The target is a sulfurtransferase from Moraxellaceae, possibly a single domain of the protein.

Target sequence: MPIEIPTVDSDGHLINHLEWTPEVAHLLAAHDDLVLTEVHLQVLFAMRIFYQRFEHAPATRPLIKFLLQSIGPEMTNAHLMALFNTGLVARTLARLSGLPKPANCL

Starting nanobody, numbered sequentially along the chain: EVQLVESGGGLVQPGGSLRLSCTTSTSILRFFLMGWYRQAPGKQRELVASILRGGLTLYADSMKGRFTISRDNARNTVFLEMNNLTTEDTAVYYCNAMYSTPRGILYSYWGQGTQVTVSS

Backbone model:
């Protein structure tokens, strides 16, 4: 069954975060040649849970702290960089989980 | 061939409750992700709730606190418990299951849907 691809901004973030679904996440990841697995979705679910609670996407330090508490001790920055093939963990995770850019650490 | 069969829909008054069921024709453990979606007339299909094989759940903001997704692996069934229903919850509710091959090919399966109508 086809899904409608939501509108993204020039940096690839969904304009309306309420349009995100796991299928949308797979489409967003495909633009980076990334195939999402169950472990990836655990991380993306946690990102959305954070956003539902705090109403902003997490910057790197609060992101890692939240994932360690929510998922487990393996959620280090290095692990996430490898898992998502990115050097910009907070930005990539916000984008793939359909959230606005993290508050800029300036 | 994977089949998903929803049941439990019907007519309910505002403030009422319903429990939807989705039974799969194969082991539910094949799917890393299952969920409920809904589509009201003239609107796009929207996510209601998702559950990963490991048990982590995610709810759409508008369903927060009113809906509960759960699994019974032995019965190959996913449930959606809906409480405090309003007329805005009137829609066809669809079950979805996702399977990924080891090579990363994604398969998505949908039921035919069950109608939920909230009306006085």
């Amino acid at each position: 069954m086809p899904i409608e691809i939501p509108t993204v901004d020039s940096d690839g973030h969904l304009i309306n975060h309420l349009e995100w679904t796991p299928e949308v996440a797979h489409l967003l990841a495909a633009h980076d040649d990334l195939v999402l697995t169950e472990v990836h979705l655990q991380v993306l679910f946690a990102m959305r849970i954070f956003y539902q609670r705090f109403e902003h996407a997490p910057a790197t330090r609060p992101l890692i702290k939240f994932l360690l508490q929510s998922i487990g001790p393996e959620m280090t920055n290095a692990h996430l960089m490898a898992l998502f093939n990115t050097g910009l963990v907070a930005r990539t995770l916000a984008r793939l989980s359909g959230l606005p850019k993290p508050a800029n650490c300036l | 061939e994977v089949q998903l069969v929803e049941s439990g829909g019907g007519l309910v008054q505002p403030g009422g409750s319903l429990r939807l069921s989705c039974t799969t024709s194969t082991s539910i453990l094949r799917f890393f992700l299952m969920g409920w979606y809904r589509q009201a007339p003239g609107k796009q299909r929207e996510l209601v709730a998702s559950i990963l094989r490991g048990g982590l759940t995610l709810y759409a903001d508008s369903m927060k606190g009113r809906f509960t997704i759960s699994r019974d692996n032995a019965r190959n069934t996913v449930f959606l418990e809906m409480n405090n229903l309003t007329t805005e919850d009137t829609a066809v509710y669809y079950c979805n299951a996702m399977y990924s091959t080891p090579r990363g090919i994604l398969y998505s399966y949908w039921g035919q849907g069950t109608q939920v109508t909230v009306s006085s």

All structures and effects on binding described here are computed estimates, and none has been checked by experiment.

The first design combines L52Q and G54R in CDR2, and computed binding goes down sharply. In the starting nanobody, Leu52 rests against the target's Leu41, Gln42 and Phe45, while the backbone of Gly54 hydrogen-bonds to the target's Glu38. The variant has no reliable pose, so crowding by the much larger arginine is only a possible explanation. The starting sequence remains the parent.

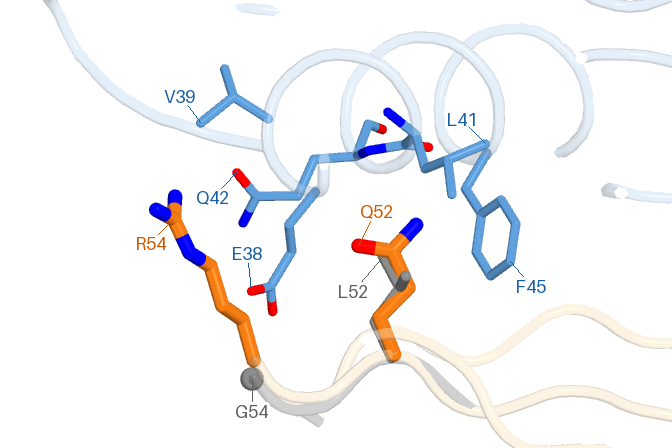
L52Q and G54R, laid onto the parent's pose near target Glu38, Leu41, Gln42 and Phe45, with old side chains gray, new ones orange and target residues blue. In every panel, a dashed line is a polar contact in that particular model; the text counts only contacts that most of the models share.

The pair F32M and L58N is predicted to be tolerated, with no clear gain or loss. In CDR1, methionine keeps the contact of Phe32 with target Leu41 but gives up His26 and Glu38. In CDR2, asparagine still touches target Phe45 but no longer reaches Trp20 or Arg48. A new backbone hydrogen bond from binder Arg53 to target Glu38 may offset these losses. Neither mutation is kept.

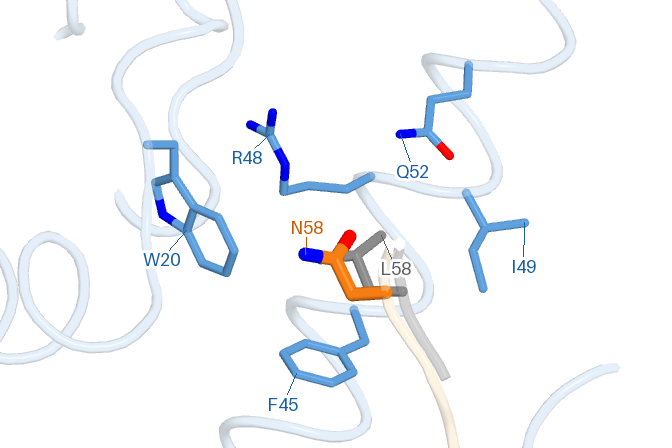
L58N beside target Trp20, Phe45 and Arg48.

With M98Y and R103S in CDR3, the modelled interaction gets stronger. Met98 packs only against target Glu23, whereas tyrosine hydrogen-bonds to that residue and also covers Pro22. An aromatic ring suits the nonpolar face of a proline, and the hydroxyl offers a bond that methionine cannot. Arg103 has no lasting contact, and its replacement only grazes target Val35. The pose also shifts, bringing binder Leu58 against target Ile49, so tyrosine is a plausible but unproven source of the gain. This design becomes the parent.

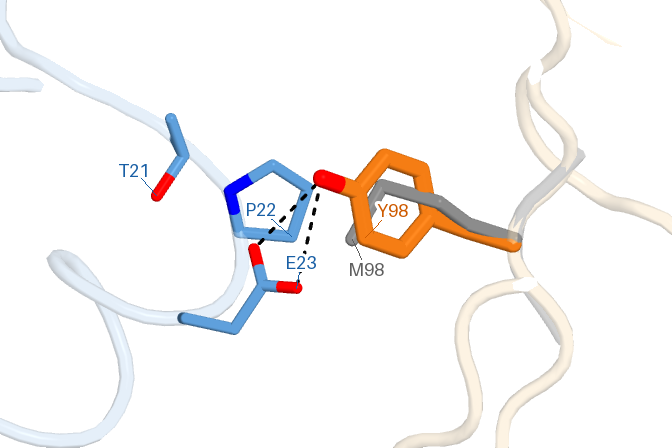
M98Y near target Thr21, Pro22 and Glu23, with the old binder laid onto the new pose.

Introducing L52M and L106N is predicted to impair binding severely. Methionine preserves the packing of Leu52 against target Gln42 and Phe45. The more visible change is in CDR3, where Leu106 spans target Pro22, Glu23 and His26, and asparagine retains only His26. It forms a hydrogen bond there, but this may be poor compensation for the lost nonpolar coverage. The parent is unchanged.

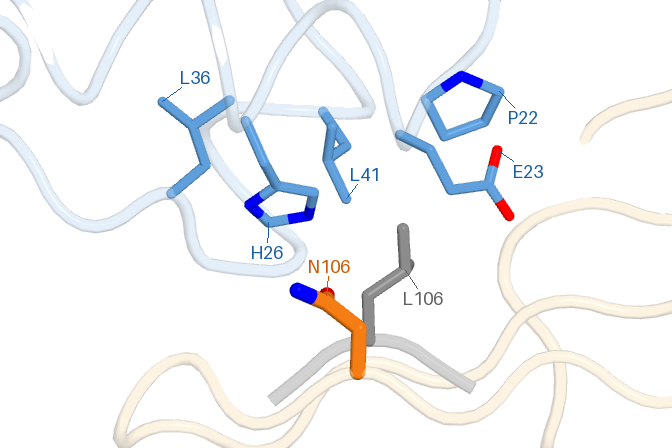
L106N with target Pro22, Glu23 and His26.

The CDR2 mutations L52D and R53K are together predicted to be advantageous. Lysine maintains the salt bridge that Arg53 makes with target Glu38. Aspartate stays against target Phe45 but loses Gln42. Elsewhere, binder Thr57 gains a backbone hydrogen bond to target Gln52, and binder Phe32 trades target Gln42 for Pro22. A carboxylate is not an obvious partner for a phenyl ring, and the local contacts do not explain the improvement. Both mutations pass into the new parent.

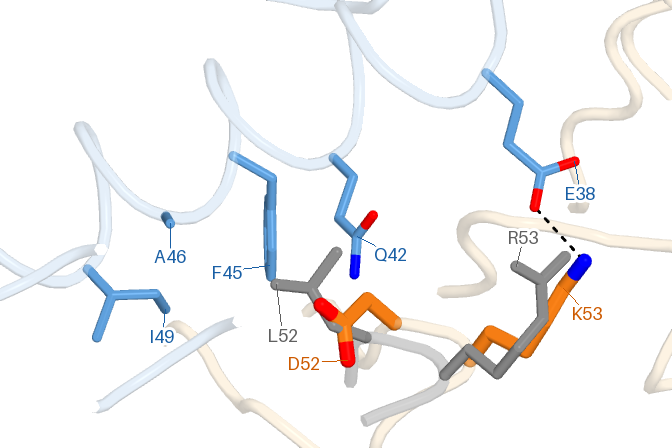
L52D and R53K near target Glu38, Gln42 and Phe45.

When S50W and L58D are made in CDR2, computed binding goes down. Tryptophan extends the contact of Ser50 from target Phe45 to Trp20, Thr21 and Pro22 as well. Aspartate keeps the contacts of Leu58 with target Phe45 and Ile49, loses Arg48, and hydrogen-bonds to Gln52, while the bond from binder Thr57 to that glutamine disappears. The cost may lie in placing a charge against nonpolar side chains or in accommodating the bulky indole. Both mutations are dropped.

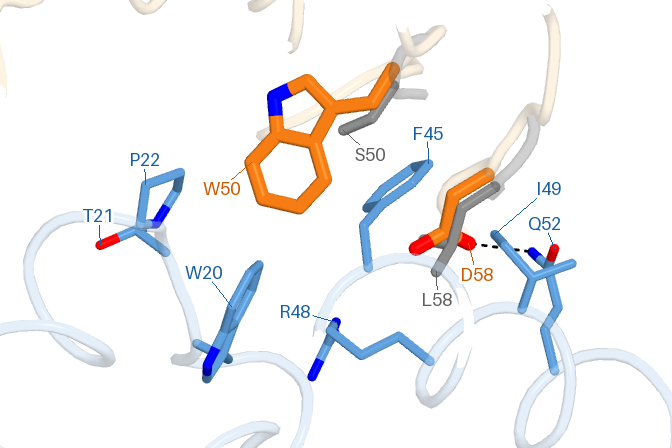
S50W and L58D among target Trp20, Pro22, Phe45, Ile49 and Gln52.

The combination of L58S and L106F makes the modelled interaction much weaker. Serine at 58 still touches target Phe45 but loses Arg48 and Ile49, and its hydrogen bond to Gln52 again comes with the loss of the one from binder Thr57. Phenylalanine at 106 meets the same target residues as leucine: Pro22, Glu23 and His26. Reduced packing at 58 may contribute, but asparagine was tolerated there in an earlier parent, so the shape of the ring at 106 is also suspect. The parent stays.

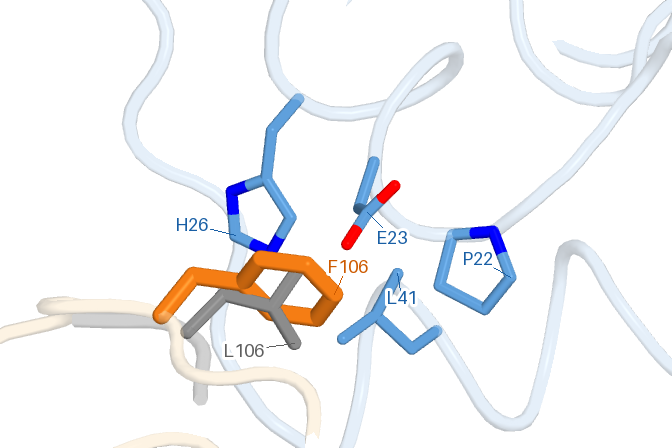
L106F against target Pro22, Glu23 and His26.

In CDR1, I28D and L33Y are predicted to improve binding. Position 28 makes no persistent contact with either side chain. Leu33 touches target Pro22 and Phe45, whereas tyrosine lies along Glu38, Leu41 and Phe45 and hydrogen-bonds to Glu38 and the backbone of Gln42. A ring tipped with a hydroxyl suits this partly nonpolar, partly polar helix face and is the likelier source of the gain.

The pose shifts as well. Binder Phe32 releases target Pro22, Glu38 and Leu41, while the framework engages more closely: Tyr37 hydrogen-bonds to the backbone of target Trp20, and Gln44 packs against target Glu19. This design is the new parent.

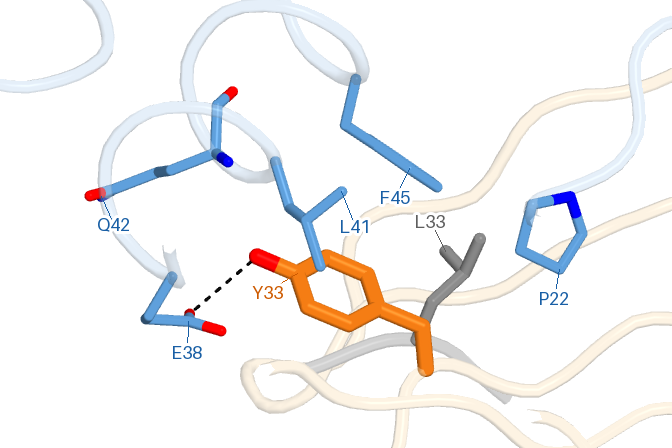
L33Y with target Glu38, Leu41, Gln42 and Phe45.

Next come Y59F in CDR2 and L106I in CDR3, which are predicted to be highly damaging. Binder residue 59 bonds to target Gln52 through its backbone, so that bond survives removal of the hydroxyl. Leu106 now covers target Pro22 and His26, but isoleucine reaches only His26. Framework hydrogen bonds from Tyr37 to target Trp20 and from Glu46 to target Asn16 are also lost. Isoleucine branches closer to the backbone, which suggests that shape matters at 106 as well as hydrophobicity. Neither mutation is retained.

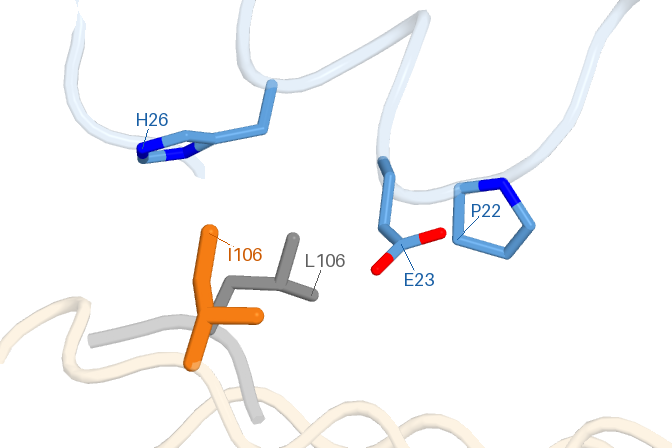
L106I near target Pro22 and His26.

Computed binding falls steeply with D52E and L58Y. Glutamate, like aspartate, touches target Phe45. Leu58 lies against target Arg48, Ile49 and Gln52, and tyrosine gives up Ile49 while reaching out to hydrogen-bond with His17. The pose moves, and binder Tyr33 loses its hold on target Glu38 and Leu41. The two longer side chains may gain local reach at the expense of that neighboring anchor. The parent is retained.

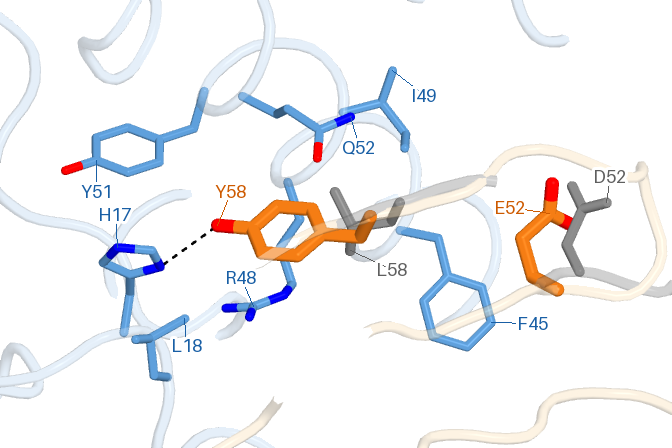
D52E and L58Y near target His17, Phe45, Arg48, Ile49 and Gln52.

Pairing L58Y with the CDR3 mutation N96H weakens the modelled interaction greatly. Here tyrosine keeps all of leucine's partners and adds the hydrogen bond to target His17, while histidine touches target Pro22 just as Asn96 does. However, binder Glu46 loses its bond to target Asn16, and binder Tyr98 loses contact with target Trp20. Two poor results with Tyr58 suggest that the ring disturbs the wider fit, although it is never tested alone. This design is set aside.

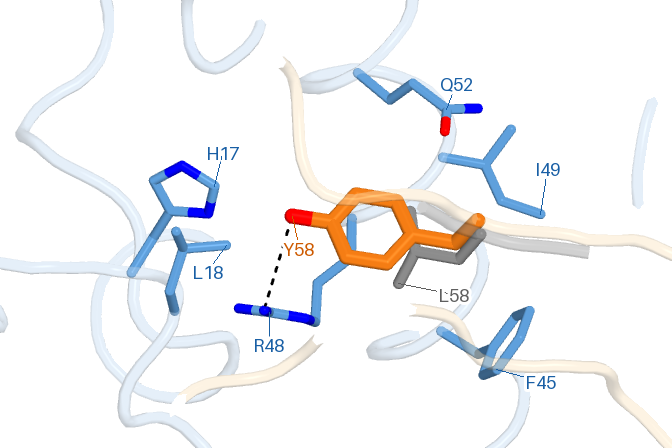
L58Y with target His17, Arg48, Ile49 and Gln52.

A design carrying Y33E and L106F is predicted to impair binding greatly. The packing and hydrogen bonds of Tyr33 vanish, and the binder adopts a different pose in which the new glutamate lies close to the like-charged target Glu23. Phe106 leaves target His26 and lies on Trp20, Thr21, Pro22 and Phe45. Replacing an aromatic anchor with an acid, at a site that includes target Glu38, plausibly destabilizes the original arrangement. The parent stands.

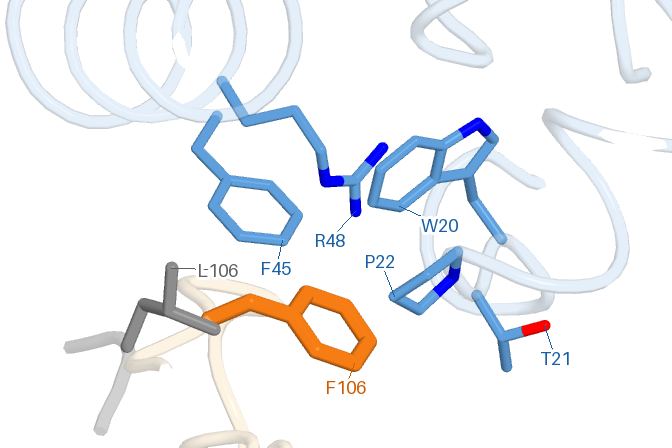
L106F near target Trp20, Thr21, Pro22 and Phe45, with the old binder laid onto the new pose.

With L56Q in CDR2 and N96S in CDR3, the modelled interaction becomes far weaker. Glutamine still meets target Ile49, but offers a polar amide where leucine offers hydrocarbon. Serine no longer makes the contact of Asn96 with target Pro22. The losses spread to both binder tyrosines introduced earlier: Tyr33 lets go of target Leu41 and the Gln42 backbone, and Tyr98 of target Trp20. Small peripheral contacts may therefore help seat the larger ones. Neither mutation is carried forward.

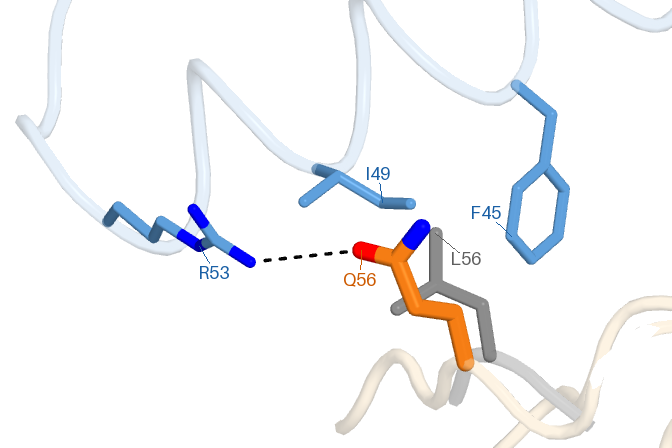
L56Q beside target Phe45 and Ile49.

The mutations D52T and L56Q are also predicted to be very damaging. Threonine loses the contact of Asp52 with target Phe45, while glutamine again stays on target Ile49. Hydrogen bonds from binder Tyr33, Tyr37 and Glu46, to target Gln42, Trp20 and Asn16 respectively, disappear. The recurrence of Gln56 in a poor design points toward a nonpolar preference at that position, though threonine may share the responsibility. The parent remains as it is.

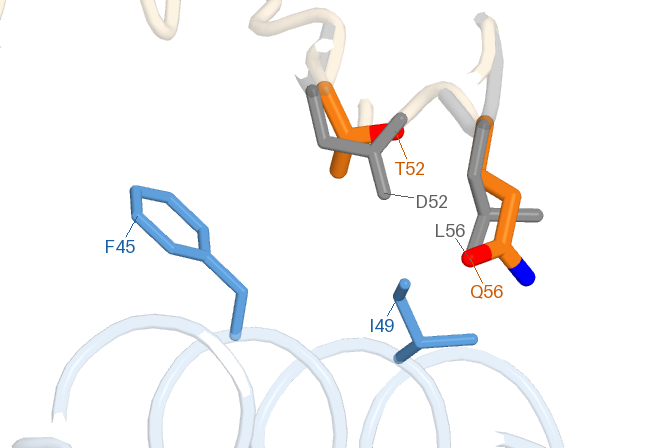
D52T and L56Q near target Phe45 and Ile49.

Making I51K in CDR2 and Y98W in CDR3 sends computed binding far down. Ile51 only brushes target Phe45, and lysine has no stable contact. In this parent Tyr98 sits against target Trp20, Pro22 and Leu41, and tryptophan exchanges Trp20 for His26. Binder Tyr33 meanwhile loses both hydrogen bonds. The larger ring may displace its neighbor, or lysine may unsettle CDR2, since this isoleucine usually faces the nanobody core. Both mutations are discarded.

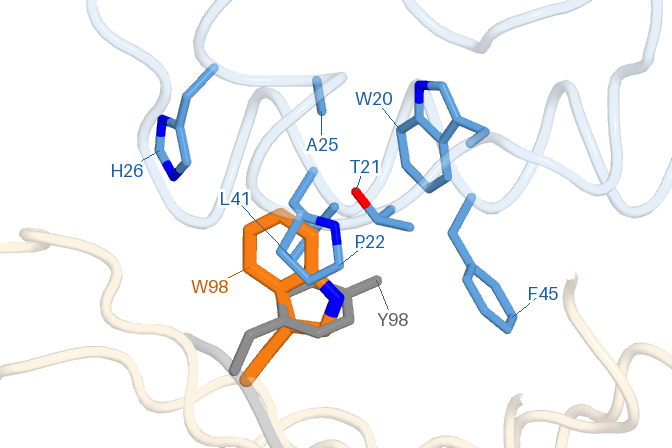
Y98W among target Trp20, Pro22, His26 and Leu41.

The substitutions I51V and L56I leave the modelled interaction essentially unchanged. Valine grazes target Phe45 as Ile51 does, and isoleucine at 56 keeps target Ile49 while adding Phe45. Both preserve aliphatic character, consistent with these positions accepting some variation in shape if they stay nonpolar. With no clear gain, the parent is kept.

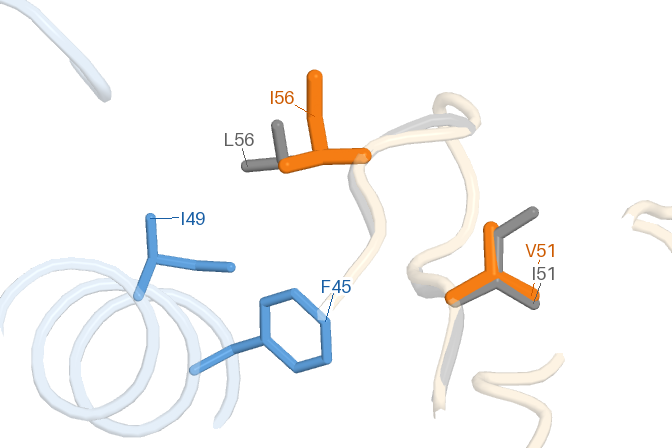
I51V and L56I beside target Phe45 and Ile49.

In CDR3, S100K and S108Y are predicted to impair binding severely. The parent's Ser100 hydrogen-bonds to the backbone of target Leu36 and nestles against Thr37 and Leu41, while Ser108 touches target Pro22 and hydrogen-bonds to Glu23. No dependable pose emerges for the variant. Serines can make such bonds in tight spaces, so one or both larger replacements may simply lack room. Neither is adopted.

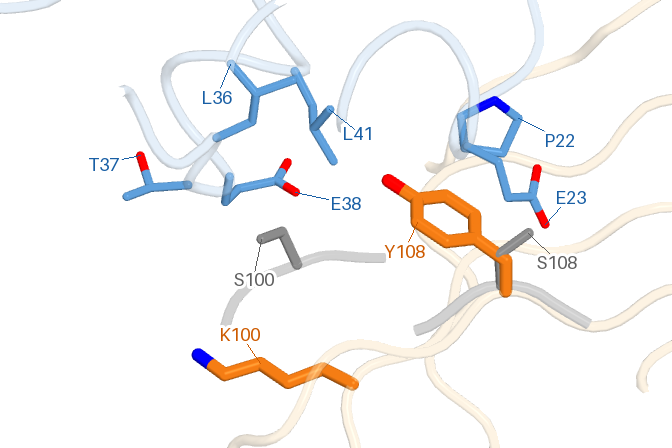
S100K and S108Y, laid onto the parent's pose near target Pro22, Glu23, Leu36, Thr37 and Leu41.

The best design overall carries I28D, L33Y, L52D, R53K, M98Y and R103S. Its predicted binding is much stronger than that of the starting nanobody, and its interface is modelled with confidence.

Final sequence: EVQLVESGGGLVQPGGSLRLSCTTSTSDLRFFYMGWYRQAPGKQRELVASIDKGGLTLYADSMKGRFTISRDNARNTVFLEMNNLTTEDTAVYYCNAYYSTPSGILYSYWGQGTQVTVSS

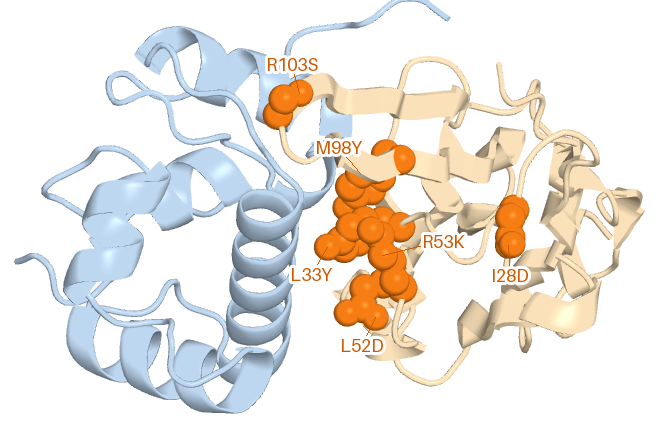
The final complex, with the target pale blue, the binder pale orange and side chains that differ from the start shown as orange spheres.

For this target, the predictions favor two tyrosines at the center of the binder's interface. Tyr33 packs along the target helix bearing Glu38, Leu41 and Phase45-side contacts at Phe45 and adds hydrogen bonds, while Tyr98 covers target Trp20, Pro22 and Leu41. Around them, the favored binder has leucine at 106 against target Pro22 and His26, asparagine at 96 against Pro22, and small hydrogen-bonding serines at 100 and 108. In CDR2, it has a positive charge at 53 for target Glu38, aliphatic residues at 51 and 56, and leucine at 58 beside target Ile49. Aspartate at 52 accompanies an improvement, for unclear reasons. The framework also takes part, with Tyr37, Glu46, Leu47 and Trp110 bonding to the target stretch from Asn16 to Glu23.

The predictions disfavor an acid at binder position 33, lysine at 51, glutamine at 56, tyrosine at 58, tryptophan at 98, enlargement of both CDR3 serines and every tested replacement of Leu106. Because the mutations come in pairs, each individual preference is an inference. More broadly, an added contact or hydrogen bond is no assurance of better computed binding, particularly when it comes at the cost of the tyrosine anchors or the framework contacts.